# A nanobody against a Bacillaceae thioredoxin reductase

The binder covers a surface made mostly of loops: the target's N-terminal segment, the end of a helix with the stretch that follows it, and a small patch near the C terminus. The target is a thioredoxin reductase (NADPH) from Bacillaceae, possibly just one domain of it, and the binder is a 121-residue nanobody.

Target sequence: MIENIVTVYISDNCAYCDKLIKTLNNWGIVFEQRNVSLNRDYMKELQEVGIYGTPVTYIRSTGQYILGLQINVMKKALAIE

Starting nanobody: EVQLVESGGGLVQAGGFLRLSCELRGSTLGNHAMAWFRQAPGKEREFVAGMANNLYYAEFVKGRFTISRDNAKSTVYLQMSSLKPEDTAIYFCARMKRRLRIYDLAYYDYWGRGTQVTVSS

Backbone model:
């Protein structure tokens, strides 16, 4: 099983989550989605690192969590120009 | 040992359809991200469609092509419809090395030898 490098935590009825997903798709970023509204364990994963909101972009290769739609931070972390 | 074998190319009239197949030999498809690229004479190889956790399509596809897979047959498909002369190219199947940038050629380490698609007017 090949693990995803990028995981995105989202919730239901979240306009910024929709925008984040669209942005990542436009950039051609492969990612796993984890919906915290559908699985409480996903919210616990975020809370263990002190995050209490969505959307969150997690980058496994660096261990970085990015809360919200922070375009410039995301581009730098994903090596997009 | 790992091989990608494309088939299904050929000569077709504009407006027609083809289904390309890409068999992965020496491994299962598993979670591998797979993509189709194409290269017309004198042009750079360009992304057509990809399959990972999501489906990805180049803008020029505009709903005309569909990527799919059959895990039991270790095969990825490209269903092409409403074909245009501009679609004439060698079509290559590829497997991603690292699941990150699906549009980027550098992220693919296994390539098939390609199958020719020729669309006449």
């Amino acid at each position: 099983m090949i693990e995803n490098i990028v995981t995105v935590y989202i919730s239901d009825n979240c306009a910024y989550c929709d925008k984040l997903i669209k942005t990542l798709n436009n950039w051609g970023i492969v990612f796993e989605q984890r919906n915290v509204s559908l699985n409480r364990d996903y919210m616990k994963e975020l809370q263990e690192v002190g995050i209490y909101g969505t959307p969150v972009t997690y980058i496994r290769s660096t261990g970085q969590y990015i809360l919200g739609l922070q375009i410039n931070v995301m581009k730098k972390a994903l090596a997009i120009e | 040992e790992v091989q990608l074998v494309e088939s299904g190319g050929g000569l077709v009239q504009a407006g027609g359809f083809l289904r390309l197949s890409c068999e992965l030999r020496g491994s299962t498809l598993g979670n591998h991200a797979m993509a189709w690229f194409r290269q017309a004479p004198g042009k750079e190889r360009e992304f057509v469609a990809g399959m990972a956790n999501n489906l990805y399509y180049a803008e020029f596809v505009k709903g005309r092509f569909t990527i799919s897979r059959d895990n039991a047959k270790s095969t990825v498909y490209l269903q092409m419809s409403s074909l245009k002369p501009e679609d004439t190219a060698i079509y290559f199947c590829a497997r991603m090395k690292r699941r990150l940038r699906i549009y980027d050629l550098a992220y693919y380490d296994y390539w098939g030898r390609g199958t020719q698609v020729t669309v006449s007017s």

All structures and binding effects here come from computation, not measurement. Numbering runs sequentially along each chain, without an antibody scheme. Mutations are always in the binder, and each design is built on and compared with the baseline, the best design so far.

## Around target I2 and V30

R98G+R99K, when placed in the starting design, shifts predicted binding unfavorably. In CDR3, R98 lies against target I5, whereas glycine only grazes target I2. K99 still covers target I2 and V30 and touches N4, but lacks arginine's hydrogen bond to N4. Either loss could matter, and the baseline stays.

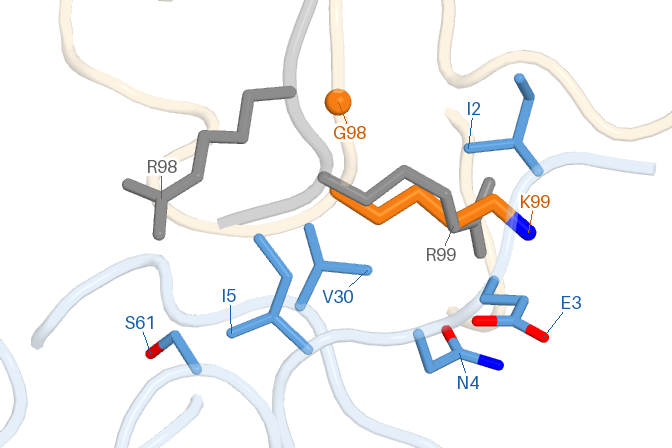
R98G+R99K near target I2, N4, I5 and V30, with old side chains in gray, new ones in orange and target residues in blue. The close-ups each come from a single predicted structure, whose polar contacts are dashed; some don't hold up in repeat predictions, and the text doesn't count them.

Flag on N31E+N53I: a large predicted affinity loss. N31 in CDR1 contacts target M1 and I2 and hydrogen-bonds to the I2 backbone, while glutamate hardly reaches I2. In CDR2, I53 keeps the contact with target F31 and adds E32, placing a nonpolar group by an acid. The two effects cannot be separated, and neither mutation is kept.

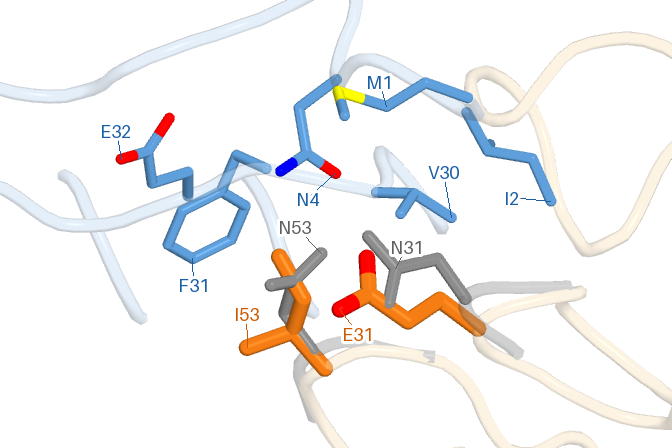
N31E+N53I with target M1, I2, F31 and E32.

The thing to know about L100Q is that it greatly weakens the predicted interaction. L100 in CDR3 rests on target I5 while its backbone hydrogen-bonds to that of target V30. With glutamine, the model cannot place the binder reliably. A polar amide is probably a poor partner for this hydrophobic spot, and leucine stays.

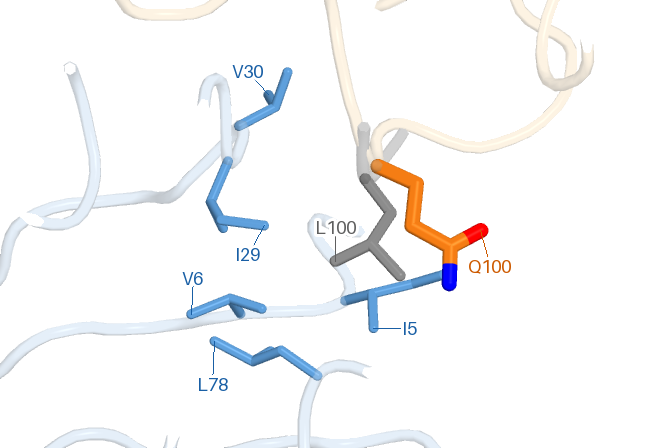
L100Q with target I5, V6, I29, V30 and L78.

The modelled effect of A52V on target engagement is a sharp reduction from the baseline. Both side chains at this CDR2 position touch target V30. With valine, however, binder N31 loses its hold on target I2, and binder N53 leaves target F31. The extra bulk may push the neighboring loops out of place, so alanine is retained.

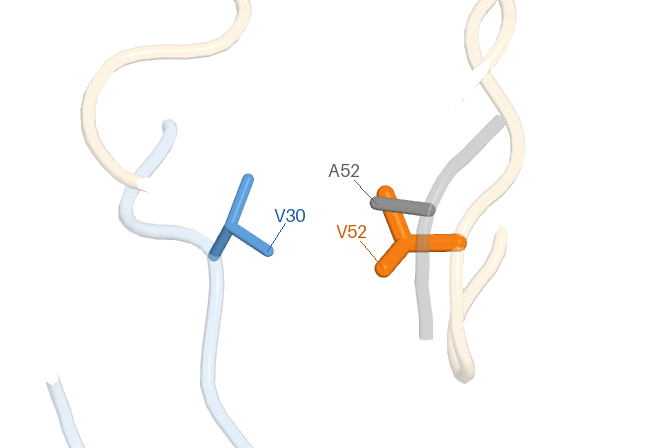
A52V beside target V30.

## CDR3 along the target's N-terminal segment

In the presence of R99L+L100F, predicted binding appears enhanced. L99 gives up arginine's hydrogen bond to target N4, but lies across I2, N4 and V30 and gains a backbone hydrogen bond with I5. F100 keeps the backbone link to target V30 and extends from I5 to V6 and L78. Binder N53 and Y56 also gain contacts, while R98 slips off target I5. A closer nonpolar fit may explain the gain, and the pair becomes the baseline.

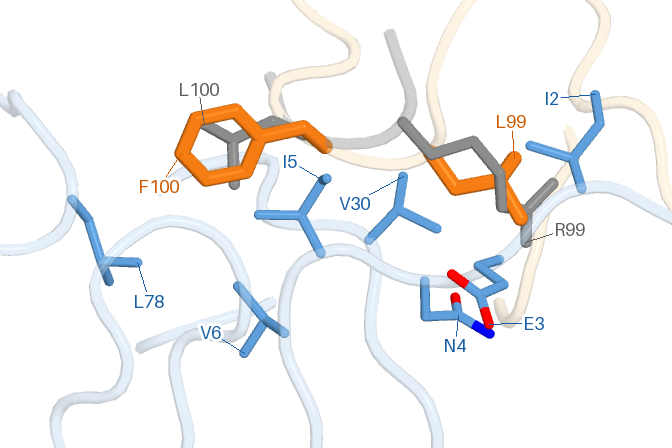
R99L+L100F with target I2, N4, I5, V6, V30 and L78.

The binder bearing R98V is predicted to engage the target more tightly than the baseline does. Arginine and valine both only skim target I2 and I5, and the one new contact is between binder L99 and target E3. Direct contacts explain little here, though valine may help the loop settle into an extended shape. R98V joins the baseline.

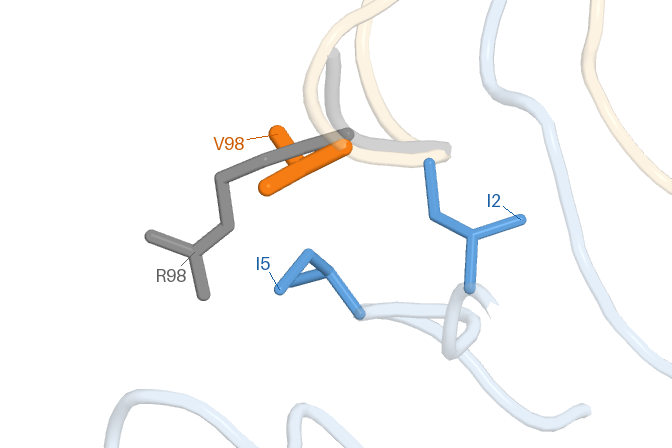
R98V near target I2 and I5.

L99R+R101G, when placed in the baseline, shifts computed binding very unfavorably. R99 recovers its hydrogen bond to target N4 and keeps the backbone link to I5, but drops E3. G101 loses arginine's contact and hydrogen bond with target A79, and binder N31 loses its bond to target I2. Glycine may also loosen CDR3. The cost cannot be assigned to one mutation, and both are discarded.

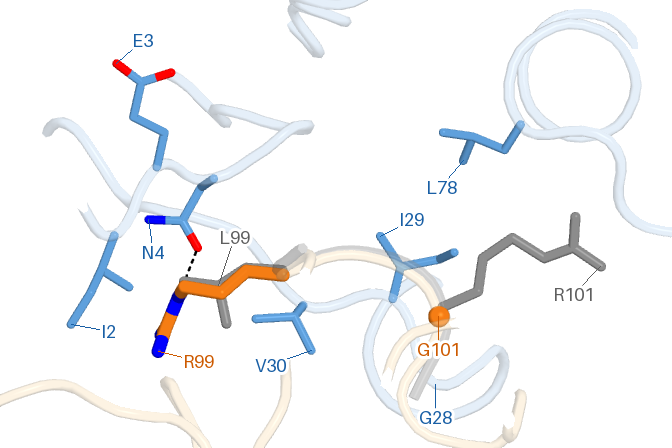
L99R+R101G with target I2, E3, N4, G28, V30 and L78.

Flag on F100K: a large expected affinity loss. The ring that spans target I5, V6 and L78 gives way to a charged chain, and no dependable bound arrangement emerges. Together with L100Q, this suggests that the patch rejects side chains with a strongly polar tip in place of hydrophobic bulk. F100 stays.

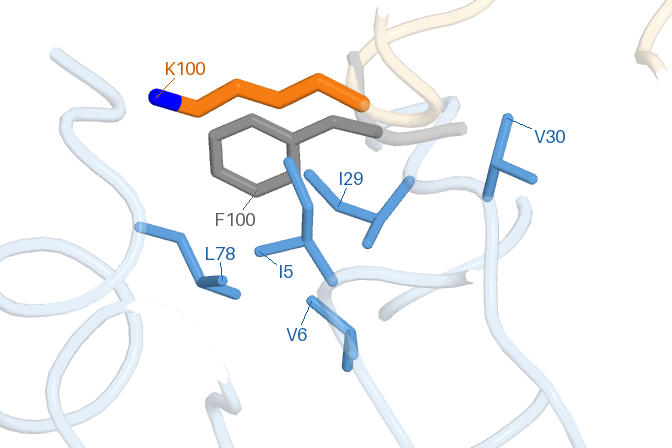
F100K with target I5, V6, I29, V30 and L78.

## The end of the target helix

The thing to know about Y103D is that it weakens the modelled interaction. Y103 in CDR3 lies over target W27 and G28 and hydrogen-bonds to the N26 backbone. Aspartate makes no lasting contact, probably because it is too short and lacks the ring's flat surface. Binder N31 also loses its bond to target I2. New contacts from binder H32 and Y56 do not compensate, and tyrosine stays.

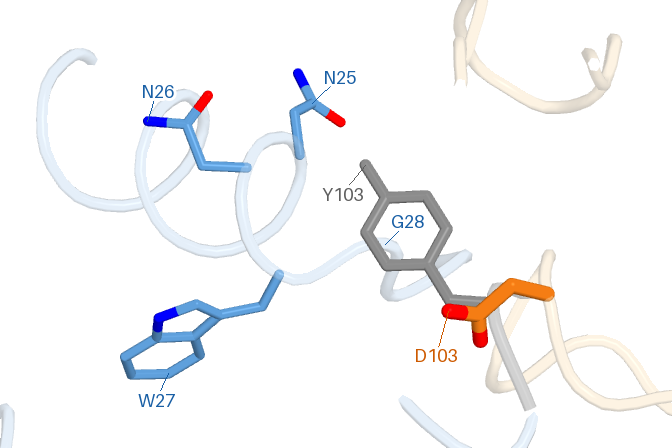
Y103D with target N25, N26, W27 and G28.

The predicted effect of V98I+Y103N is reduced engagement relative to the baseline. I98 reaches target I5, but N103, like aspartate, fails to hold the helix end. Binder R101 lets go of target A79, and binder N31 loses its hydrogen bond. The resemblance to Y103D points toward the missing ring more than toward charge, although I98 is not tested alone. Neither mutation is carried forward.

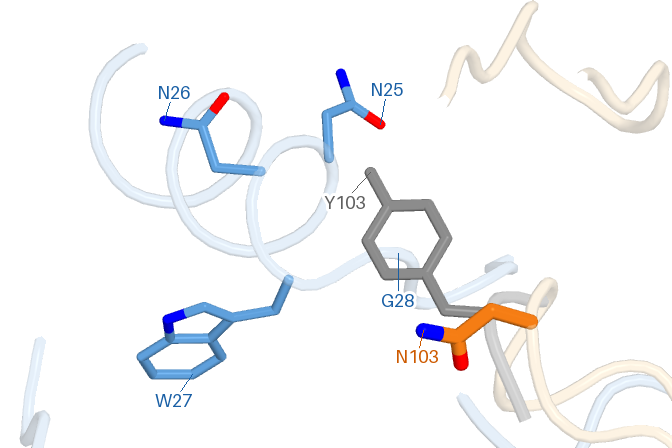
Y103N with target N25, N26, W27 and G28.

## The hydrophobic patch and its flanks

In the presence of F100L, computed binding appears essentially unaffected. Leucine keeps target I5 and the V30 backbone bond, trading V6 and L78 for I29. Binder L99 loses its backbone link to target I5, while CDR1 gains contact with target I2. The ring thus seems dispensable, which suggests that R99L supplied much of the earlier paired gain. The baseline keeps F100.

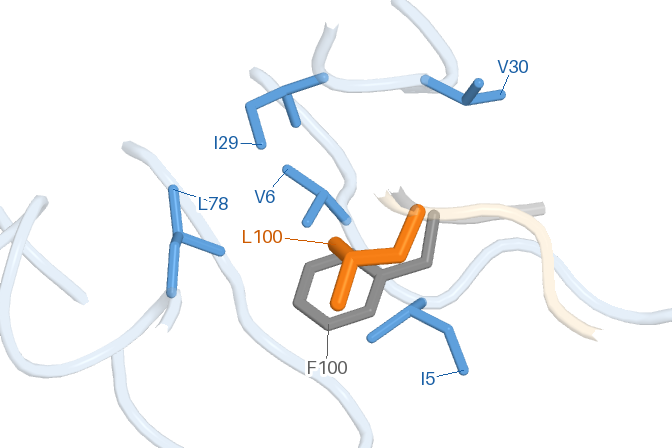
F100L with target I5, V6, I29, V30 and L78.

The binder bearing Y56V+L99Y is expected to engage the target less tightly than the baseline does. Y56 in CDR2 covers target N25 and G28 and hydrogen-bonds to the I29 backbone, whereas valine only brushes N25. Y99 keeps most of leucine's contacts and adds a backbone bond with target E3. Binder N31, N54 and R101 all lose hydrogen bonds, so the rearrangement may cost more than it adds. The pair is dropped.

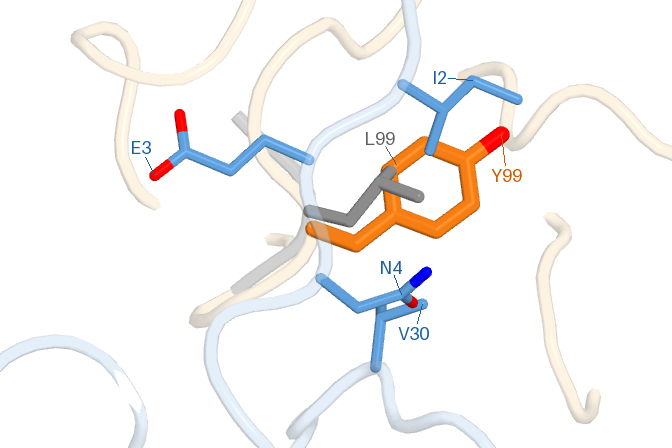
L99Y with target I2, E3, N4 and V30.

H32Y+F100I, when placed in the baseline, gives a strongly unfavorable shift in predicted binding. Y32 in CDR1 meets target I2 more fully than histidine does. I100 keeps target I5 and the V30 backbone bond, but loses V6 and L78. Leucine gives up those two without penalty, so their loss is an unlikely sole cause. Isoleucine's branching near the backbone or tyrosine's bulk could be responsible, and neither mutation is kept.

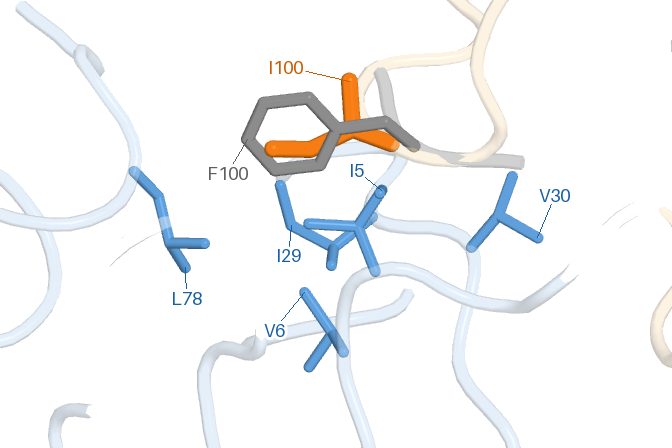
F100I with target I5, V6, I29, V30 and L78.

Flag on K97M: a predicted affinity loss. Lysine and methionine at this CDR3 position both make only glancing contact with target I2, and binder N31 and H32 actually gain contact with it. The contacts do not explain the decline. Lysine may contribute through its charge or the loop's shape, and it stays.

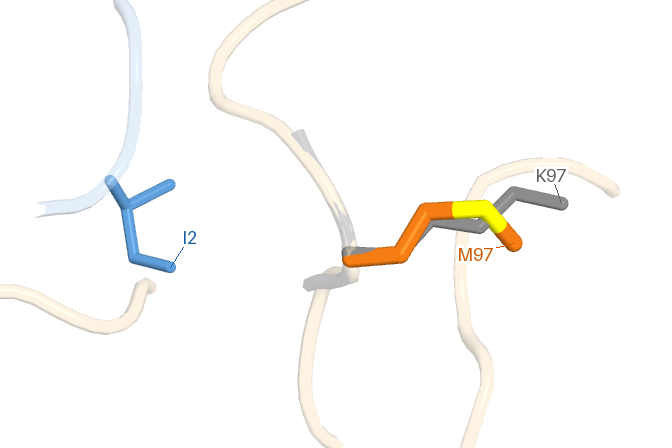
K97M near target I2.

## From target N25 to F31 and back to I5

The thing to know about N31D+Y56F is that it leaves the predicted interaction about where it was. D31 loses target M1 and the hydrogen bond to the I2 backbone. F56 lacks the hydroxyl and no longer bonds to target I29, but its ring still covers N25 and G28 and adds V30. Neither hydrogen bond seems essential, unless the effects offset each other. The baseline is unchanged.

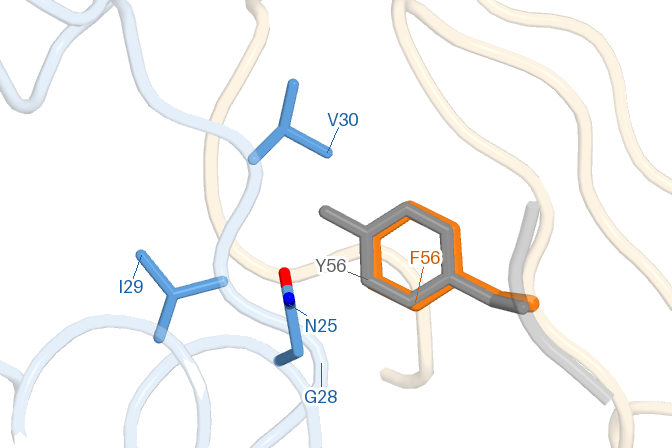
Y56F with target N25, G28, I29 and V30.

The computed effect of N53L+F100Y is weaker engagement than the baseline's. N53 touches target V30 and F31 and hydrogen-bonds to the F31 backbone. Leucine cannot make that side-chain bond and only just reaches F31. Y100 reproduces phenylalanine's contacts but brings a hydroxyl to a hydrophobic patch. Either change could carry the cost, and both are left out.

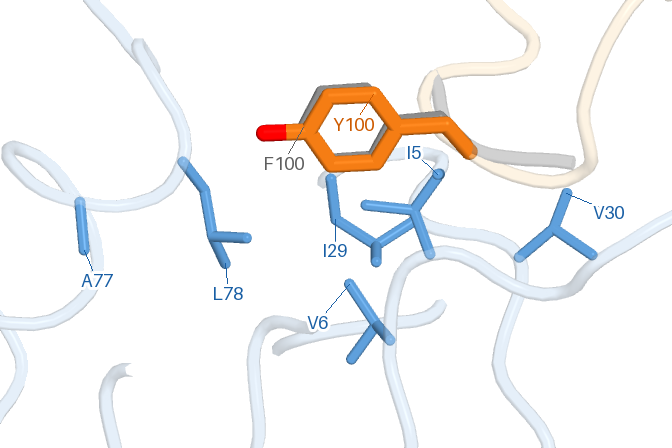
F100Y with target I5, V6, V30, A77 and L78.

In the presence of I102Y, modelled binding appears greatly diminished. Like isoleucine, tyrosine at this CDR3 position contacts target G28 and V30 and keeps the backbone bond with G28. However, binder A52 and N53 lose target V30, and binder N31 loses its bond to target I2. The larger ring probably crowds the space CDR2 and CDR3 share around V30, so I102 stays.

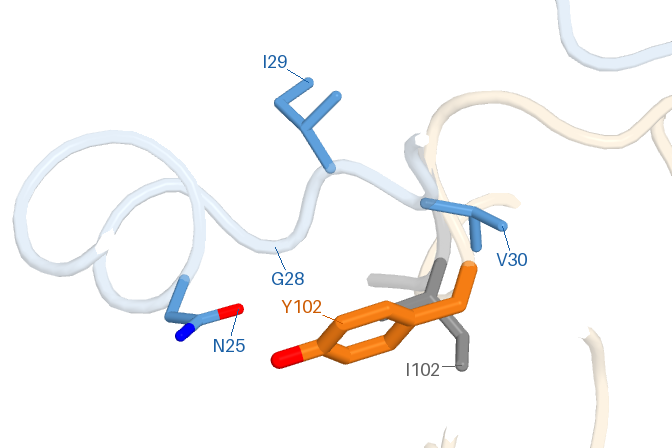
I102Y with target N25, G28, I29 and V30.

The binder bearing V98M is predicted to engage the target about as tightly as the baseline does. Methionine reaches target I5, which valine merely skims, yet the added contact brings no clear benefit. Touching I5 is apparently not what matters most at this position, and valine remains.

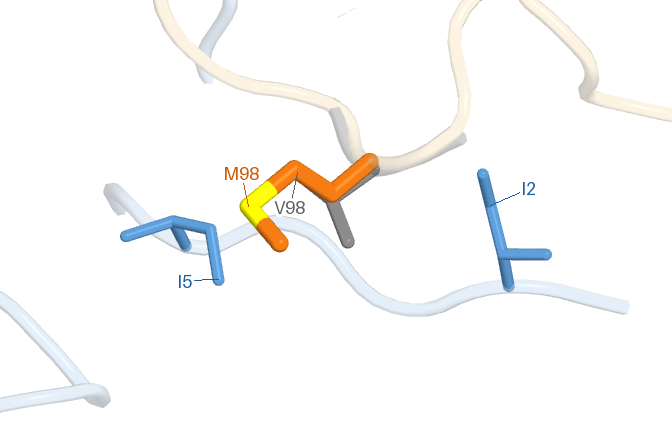
V98M near target I2 and I5.

## The whole interface

The best design is R98V+R99L+L100F, with a confidently modelled interface and predicted binding far better than the starting nanobody's.

Final nanobody: EVQLVESGGGLVQAGGFLRLSCELRGSTLGNHAMAWFRQAPGKEREFVAGMANNLYYAEFVKGRFTISRDNAKSTVYLQMSSLKPEDTAIYFCARMKVLFRIYDLAYYDYWGRGTQVTVSS

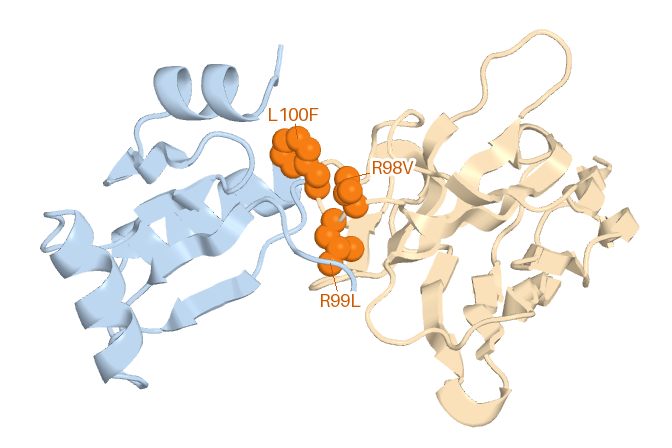
The final complex, with the target in pale blue, the binder in pale orange and side chains that differ from the start as orange spheres.

The predictions favor a CDR3 whose backbone hydrogen-bonds to target I5, V30 and G28 through binder positions 99, 100 and 102. They favor leucine at 99, across target I2 to N4 and V30, and phenylalanine or leucine at 100, against target I5. Valine or methionine suits 98. Binder I102 fits beside target G28 and V30, Y103 covers the helix end at target W27, and R101 reaches target A79, although its value is never isolated.

Around this core, the predictions favor retaining K97 and a small A52. Asparagine at 53 and an aromatic ring at 56 are reasonable to keep, on evidence from paired mutations only. They disfavor glutamine or lysine at 100, short polar residues at 103, and extra bulk at 52 or 102, where crowding near target V30 appears to cost contacts elsewhere.